A minibinder for Ferrimonas phosphohistidine phosphatase

The target is phosphohistidine phosphatase from Ferrimonas.

Target sequence: MRLIVLRHAKSSWNDATLADWHRPLSPRGVRTLPKITDQLTRWRVVPDRILSSDAVRTRLTTCAISDAFEDVEVSFKPSLYLASEAQILAMMARKFCAGQTQIWVGHNPGMHRVVEHLGGIELEKFTTGSMAMMKVNGDLELTSELRLWSPKGGEQRLG

Starting binder sequence: MSERERRHRERVARLLRLFRERGITDKIPVIDLYEILKELAGESGSFEEWYKALKEARRRLRQ

Structure prediction before any mutation:
């Protein structure tokens, strides 16, 4: 299975009256949405499924990227909201489908730690709008190189 | 018509009204999509049901 792990675009803290779940994207976050979809195109990603947290910031990130693909199945999962590494990995194991391409949209620190776990690496950072792309088998073991991209830094080479 | 089908049609109709109110006729500008999704965050029902309605409403805009 091909797997893309995506941390939602940059969010705003400007309205202290909003609960975290309702926090919107910042203007910078909104401007990075086309960069995310462009990078998916450069990677030649054609997703079969997008599995997203249902927070406002992940909804907008997911809806923007899903607009680029006509036949993608999109699911919004309350259980991905601020999910831990262990929770995300358990869901990925249950949703595994050989030959499928899946994009998982969520939050740190869970997404950062999932990328480290699946890649068998340490990452200094996994910033907003970052993506990691890889192939995994049914035991969630890495079967390809890990590719890492961020809106600010572009594709990062991993040594 | 089932209750689920009726609710779906109502959601689609509401989204099409929001599109008209914002002058959206073909593509949804990102800022308008953002504001619509913020508004829907307070609604009853799962966001998946709203997302299915959003897909249908966008399809109708493209025709």
């Amino acid at each position: 299975m091909r797997l893309i792990v995506l941390r939602h675009a940059k969010s705003s803290w400007n309205d202290a009256t909003l609960a975290d779940w309702h926090r919107p994207l910042s203007p910078r976050g909104v401007r990075t949405l086309p960069k995310i979809t462009d990078q998916l195109t450069r990677w030649r990603v054609v997703p079969d499924r997008i599995l997203s947290s249902d927070a406002v910031r992940t909804r907008l990130t997911t809806c923007a990227i899903s607009d680029a693909f006509e036949d993608v199945e999109v699911s919004f999962k309350p259980s991905l909201y601020l999910a831990s590494e262990a929770q995300i990995l358990a869901m990925m194991a249950r949703k595994f489908c050989a030959g499928q391409t899946q994009i998982w949209v969520g939050h740190n620190p869970g997404m950062h730690r999932v990328v480290e776990h699946l890649g068998g690496i340490e990452l200094e950072k996994f910033t907003t709008g970052s993506m990691a792309m890889m192939k995994v088998n049914g035991d969630l073991e890495l079967t390809s190189e890990l590719r890492l991209w961020s809106p600010k830094g572009g594709e990062q080479r991993l040594g | 018509m089932s209750e689920r089908e009726r609710r779906h049609r109502e959601r689609v109709a509401r989204l099409l009204r929001l599109f008209r109110e914002r002058g959206i006729t073909d593509k949804i500008p990102v800022i308008d999509l953002y504001e619509i999704l913020k508004e829907l965050a307070g609604e009853s029902g799962s966001f998946e049901e709203w997302y299915k309605a959003l897909k249908e409403a966008r399809r109708r805009l493209r025709q």

All structures and binding outcomes here are computed estimates, not measurements.

1. The first change is Phe47Gln, in helix 3 of the binder. The starting design has no reliable placement on the target, so Phe47 has no assignable contacts. With this change, affinity for the target is predicted to decrease. The variant cannot be placed reliably either, so contacts do not explain the cost of trading an aromatic ring for a polar amide. Phe47 stays.

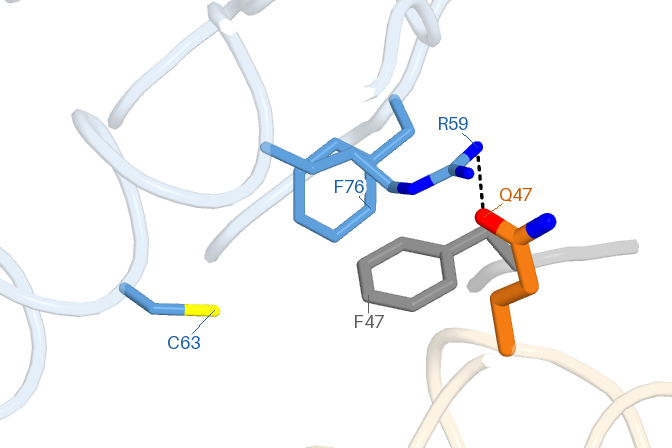
Phe47Gln with target Arg59, Cys63 and Phe76, showing the old side chain in gray, the new one in orange and target residues in blue. These views use one predicted model apiece and draw its polar contacts as dashes; some don't hold up in repeat predictions, and the text doesn't count them.

2. Leu33Trp enlarges a side chain in binder helix 2, while Arg58Ala removes a positive charge from helix 3. Neither original residue has a known partner. Predicted binding shows a loss relative to the starting design. The binding geometry remains uncertain, and the two effects cannot be separated. Neither change is kept.

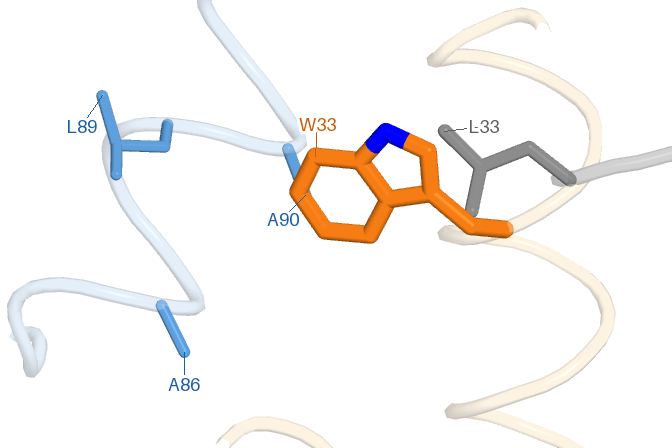
Leu33Trp with target Ala86, Leu89 and Ala90, the two binders superimposed.

3. Tyr51Lys replaces an aromatic residue in binder helix 3, its contacts unknown, with a flexible, positively charged one. In this variant, modelled recognition of the target is poorer than in the starting design. No dependable interface emerges to suggest why, and Tyr51 is retained.

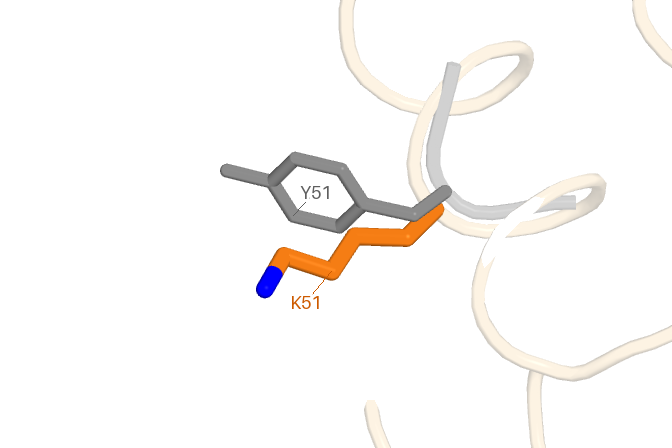
Tyr51Lys with the two binders superimposed and no target residue near enough to draw.

4. Tyr51Trp puts a larger aromatic group in place of the same tyrosine. Predicted affinity stays about the same. The tryptophan does have a defined position, against Cys63 and Ser66 in a target helix, but contacts that can be described do not necessarily bring an advantage. The starting design remains the best design so far.

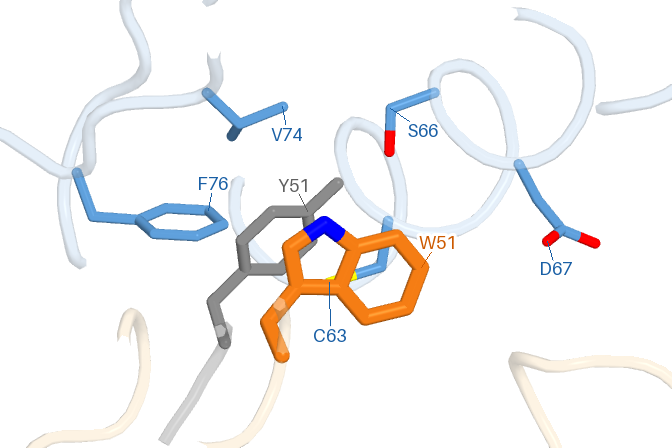
Tyr51Trp with target Cys63, Ser66, Asp67, Val74 and Phe76.

5. Val30Phe and Lys38Met both alter binder helix 2, adding a ring at one position and removing a charge at the other. Neither old residue has established contacts. The computed outcome is no real change in binding to the target. Despite the added nonpolar surface, the binder still lacks a convincing placement, and both changes are set aside.

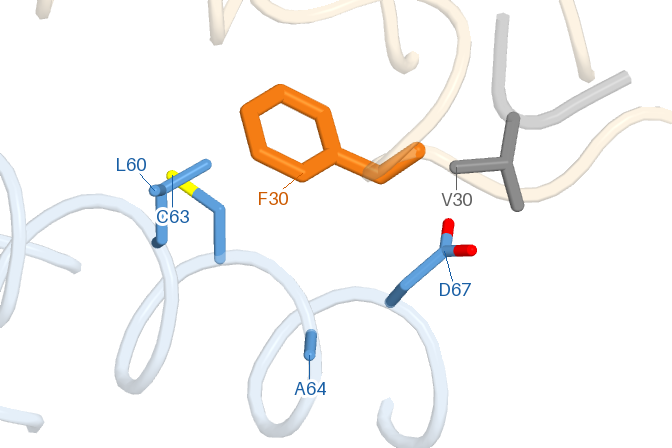
Val30Phe with target Leu60, Cys63, Ala64 and Asp67, the two binders superimposed.

6. Lys38Glu reverses a charge in binder helix 2, and Tyr51His and Lys55Arg alter helix 3. The old residues again have no assignable partners. This variant gains predicted affinity and becomes the best design so far.

Binder Glu38 forms a salt bridge with target Arg59, which a lysine would tend to repel. His51 hydrogen-bonds to target Ser66 and rests against Val74 and Phe76, in a target strand. Arg55 lies against target Ser66 and Val72 and hydrogen-bonds to the backbone of Phe69, Glu70 and Val72 in a target loop. Arginine suits such a site because its broad guanidinium group can donate to several carbonyl oxygens. Any of these changes could contribute, and all three are carried forward.

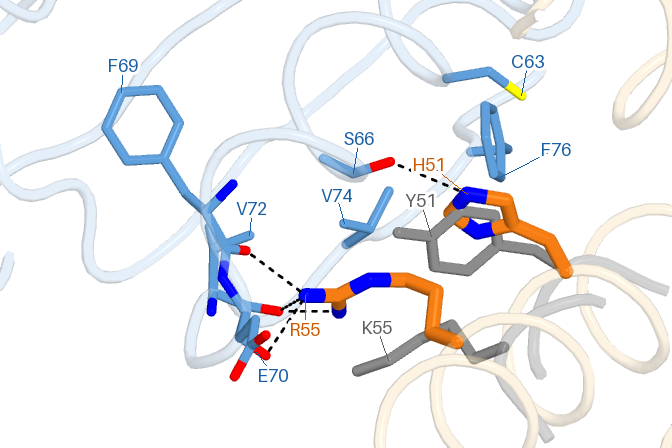
Tyr51His and Lys55Arg with target Cys63, Ser66, Phe69, Glu70, Val72, Val74 and Phe76.

7. Glu48Asp and Arg55Tyr both fall in binder helix 3. Glu48 lies against target Phe76, while Arg55 holds the backbone of the target loop. With these changes, affinity is expected to fall sharply. The binder no longer has a reliable placement. Tyrosine probably cannot reproduce arginine's spread of hydrogen bonds, and aspartate may be too short to reach Phe76, but either could account for the loss. Variant 6 stands.

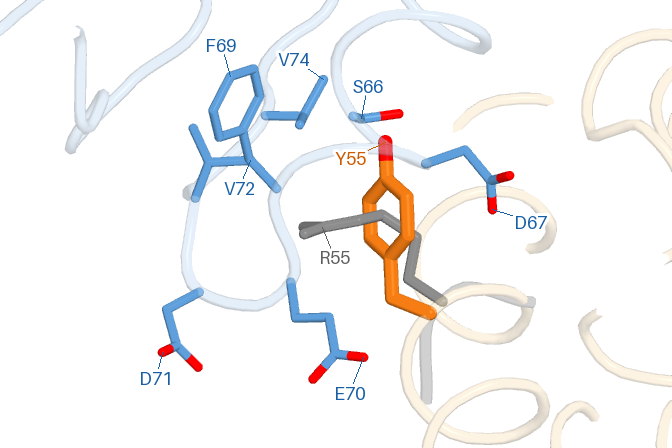
Arg55Tyr with target Ser66, Asp67, Phe69, Glu70, Asp71, Val72 and Val74, the two binders superimposed.

8. Phe47Val and Arg62Gln also alter helix 3. Binder Phe47 sits against target Arg59, Cys63 and Phe76. Binder Arg62 forms salt bridges with target Asp67 and Glu70 and hydrogen-bonds to the Asp67 backbone. Modelled binding shows a large loss relative to the best design so far. The new interface is too uncertain to read. Plausibly, valine leaves the ring's space unfilled, neutral glutamine gives up the attraction to the acidic residues, or both. Neither change is kept.

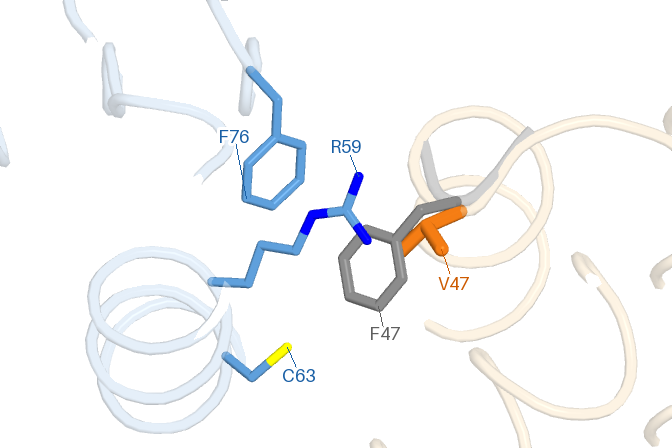
Phe47Val with target Arg59, Cys63 and Phe76, the two binders superimposed.

9. Ile28Thr changes a binder loop residue with no consistent target contact, and Arg58Lys changes a helix 3 residue that forms a salt bridge with target Asp67. In this variant, predicted recognition of the target is greatly improved, making it the best design so far.

Thr28 likewise has no lasting contact, and Lys58 keeps the same salt bridge, so the changed positions do not explain the gain directly. Elsewhere, binder Glu48 now touches target Ser75 and hydrogen-bonds to the Phe76 backbone. Binder Val30 gains a hydrogen bond from its backbone to target Asp67 but leaves Ala64, and binder Arg62 loses its links to Asp67. The binder may be settling into a better fit, though neither change can be credited alone.

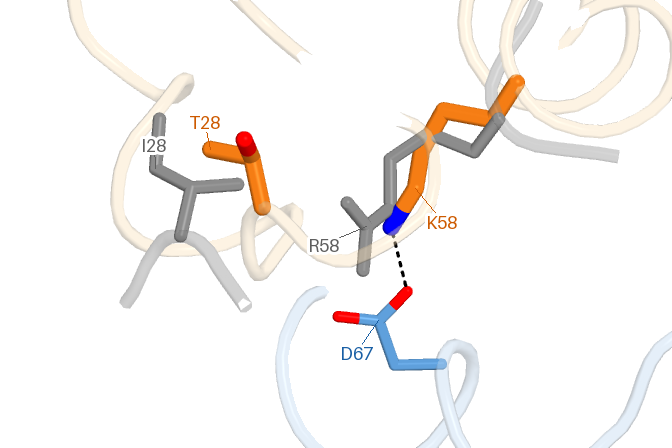
Arg58Lys and Ile28Thr with target Asp67.

10. This variant combines Ile31Leu in helix 2 with Phe47Tyr and His51Met in helix 3. On the target, Ile31 touches Leu60, Phe47 touches Arg59, Cys63 and Phe76, and His51 touches Val74 and Phe76. The predicted outcome is a large loss of binding. No trustworthy placement remains. A shifted branch, an added hydroxyl or a lost imidazole ring could each disturb close packing, so the cause is unresolved. Variant 9 stands.

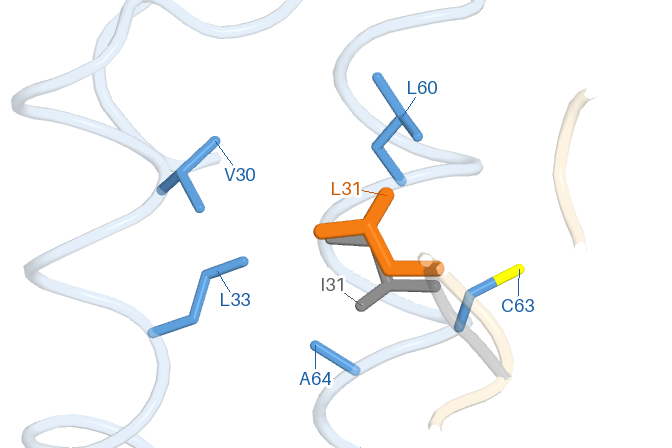
Ile31Leu with the target's Val30, Leu33, Leu60, Cys63 and Ala64, the two binders superimposed.

11. Pro29Ser, in a binder loop, comes with Glu48Met and Arg62Lys. Pro29 only grazes target Asp67, Glu48 lies along target Ser75 and Phe76 and bonds to the latter's backbone, and Arg62 pairs with target Glu70. The computed outcome is a steep loss of binding. The new contacts cannot be assigned. Methionine lacks glutamate's hydrogen-bonding carboxylate, serine may loosen a loop that proline restrains, and lysine has less reach than arginine. These remain possibilities, and all three changes are dropped.

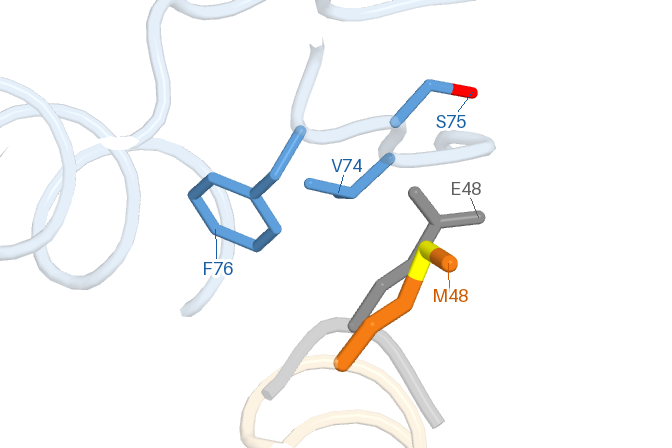
Glu48Met with target Val74, Ser75 and Phe76.

12. Val30Thr exchanges a methyl group for a hydroxyl in binder helix 2. The valine rests against target Cys63 and Asp67, and its backbone hydrogen-bonds to Asp67. This variant gains predicted affinity and becomes the best design so far.

Thr30 keeps the Cys63 contact and the backbone bond, and adds a side-chain hydrogen bond to Asp67, while binder Phe47 loses contact with Cys63. Because the change is made alone, the gain belongs to it. The likely reason is that threonine preserves valine's branched shape while giving the nearby carboxylate a polar partner.

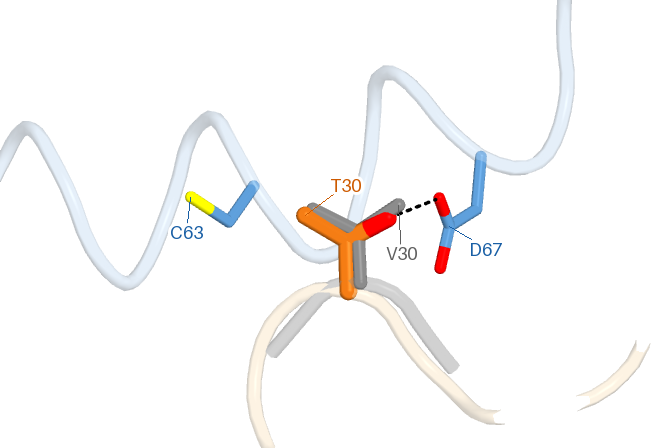
Val30Thr with target Cys63 and Asp67.

13. Pro29Arg, Phe47Lys and Arg55Lys are made together. Binder Pro29 brushes target Asp67, Phe47 sits against target Arg59 and Phe76, and Arg55 hydrogen-bonds to the target backbone at Ser66, Phe69 and Glu70. With these changes, affinity is predicted to decrease greatly. The binder's position becomes uncertain. Lys47 may be repelled by target Arg59, Lys55 may bridge the backbone oxygens less well than arginine, and losing proline may make the loop more mobile. None is tested separately here, and none is kept.

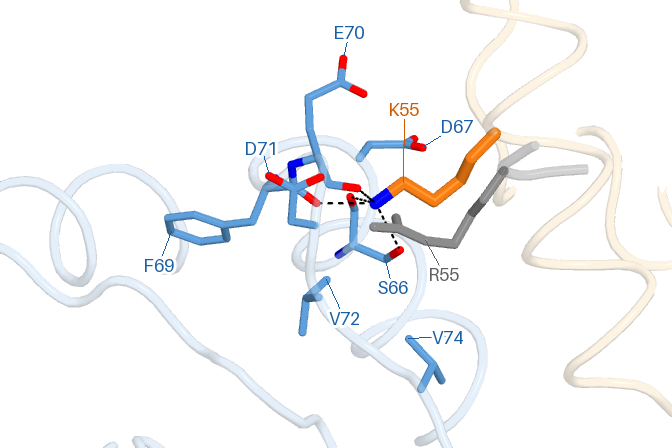
Arg55Lys with target Ser66, Asp67, Phe69, Glu70, Asp71, Val72 and Val74.

14. Ile31Val shortens the binder residue touching target Leu60. Glu48Leu replaces the one that lies along target Ser75 and Phe76 and hydrogen-bonds to the strand's backbone. Computed binding shows a large loss relative to the best design so far.

Val31 still reaches Leu60 and Leu48 still touches Phe76, but the Ser75 contact and the backbone bond are gone. Binder His51 gains a hydrogen bond to target Ser66, while Arg55 loses its bond to that residue's backbone. Leucine's inability to hydrogen-bond through its side chain is a plausible cause, although looser packing by valine may contribute. Variant 12 stands.

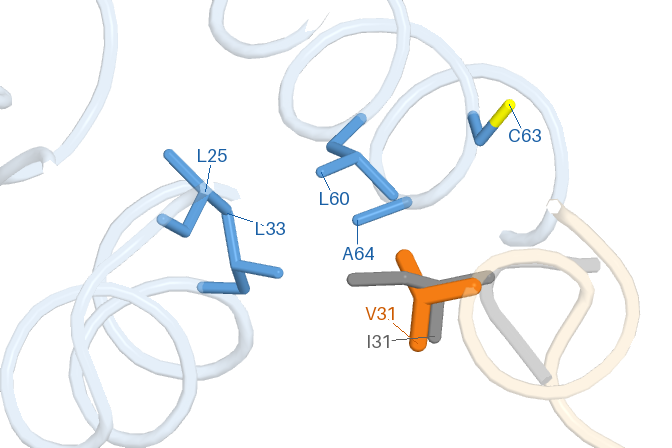
Ile31Val with target Leu25, Leu33, Leu60, Cys63 and Ala64.

15. Phe47Asp, Glu48Ser and His51Tyr change a cluster on binder helix 3. All three old residues touch target Phe76, and they also reach target Arg59, Ser75 and Val74, respectively. In this variant, predicted recognition of the target is far poorer than in the best design so far. Without a credible placement, the explanation is tentative: two small polar residues and a larger ring probably disrupt the fit around Phe76. Any attraction between Asp47 and target Arg59 appears insufficient to compensate. The changes are discarded.

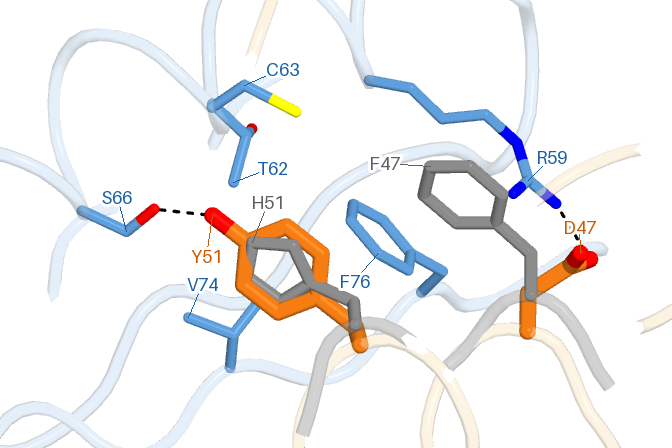
His51Tyr and Phe47Asp with target Arg59, Thr62, Cys63, Ser66, Val74 and Phe76.

16. Phe47Leu keeps a hydrophobic side chain but removes the binder ring that rests against target Arg59 and Phe76. Predicted affinity goes down sharply, and the change is not kept.

Leu47 touches Arg59 but no longer Phe76, and neighbouring Glu48 loses both its Ser75 contact and its bond to the Phe76 backbone. Elsewhere, binder Tyr34 shifts from target Val56 to Cys63, binder Ile31 reaches the target's Val30, and His51 hydrogen-bonds to target Ser66. This single change suggests that hydrophobicity alone is insufficient at position 47. The broad, flat ring probably helps seat helix 3 against the target strand.

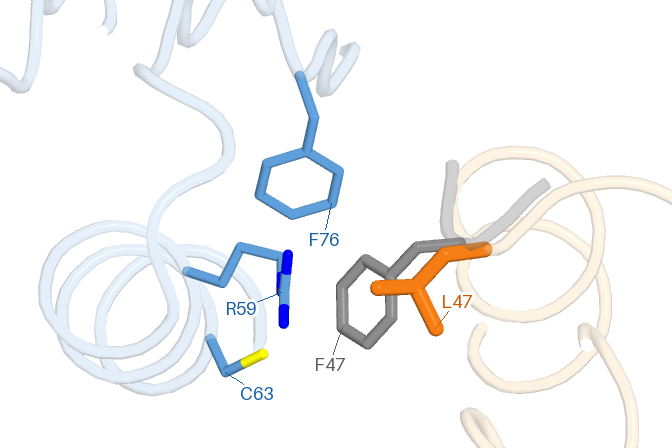
Phe47Leu with target Arg59, Cys63 and Phe76.

The best design overall is variant 12, which is predicted to bind far better than the starting design and has a confidently modelled interface. It carries Ile28Thr, Val30Thr, Lys38Glu, Tyr51His, Lys55Arg and Arg58Lys.

Final binder sequence: MSERERRHRERVARLLRLFRERGITDKTPTIDLYEILEELAGESGSFEEWHKALREAKRRLRQ

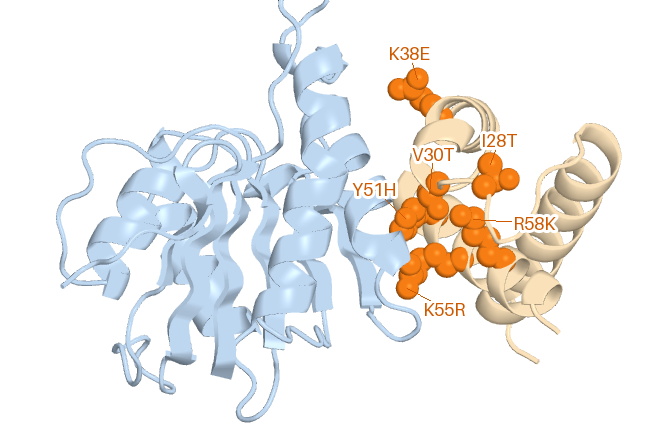
The whole final complex, with the target in pale blue, the binder in pale orange and side chains that differ from the start as orange spheres.

For this target, the predictions favor a binder that combines closely fitted packing with hydrogen bonds to exposed backbone and positive charges near acidic residues. On binder helix 2, position 30 is best served by a small, branched side chain whose hydroxyl can reach target Asp67, as threonine's does. Ile31 supplies nonpolar contact with target Leu60. Tyr34, which is never varied, covers target Val56, Arg59 and Leu60 and hydrogen-bonds to Arg59. Glu38 is retained, although its salt bridge is not among the final contacts.

On helix 3, the predictions favor phenylalanine at 47 against target Arg59 and Phe76, glutamate at 48 to reach the strand's backbone, and the compact histidine ring at 51 against target Val74 and Phe76. Further along, arginine at 55 donates hydrogen bonds to the target backbone at Ser66, Phe69 and Glu70, while Lys58 and Arg62 pair with target Asp67 and Glu70, respectively.

The clearest thing to avoid is replacing Phe47, since every variant that does so loses predicted affinity. The predictions also discourage shortening Glu48 or making it nonpolar, and replacing Pro29, Ile31, His51, Arg55 or Arg62, even with similar residues. Those warnings are less certain, because each rests on changes made in combination.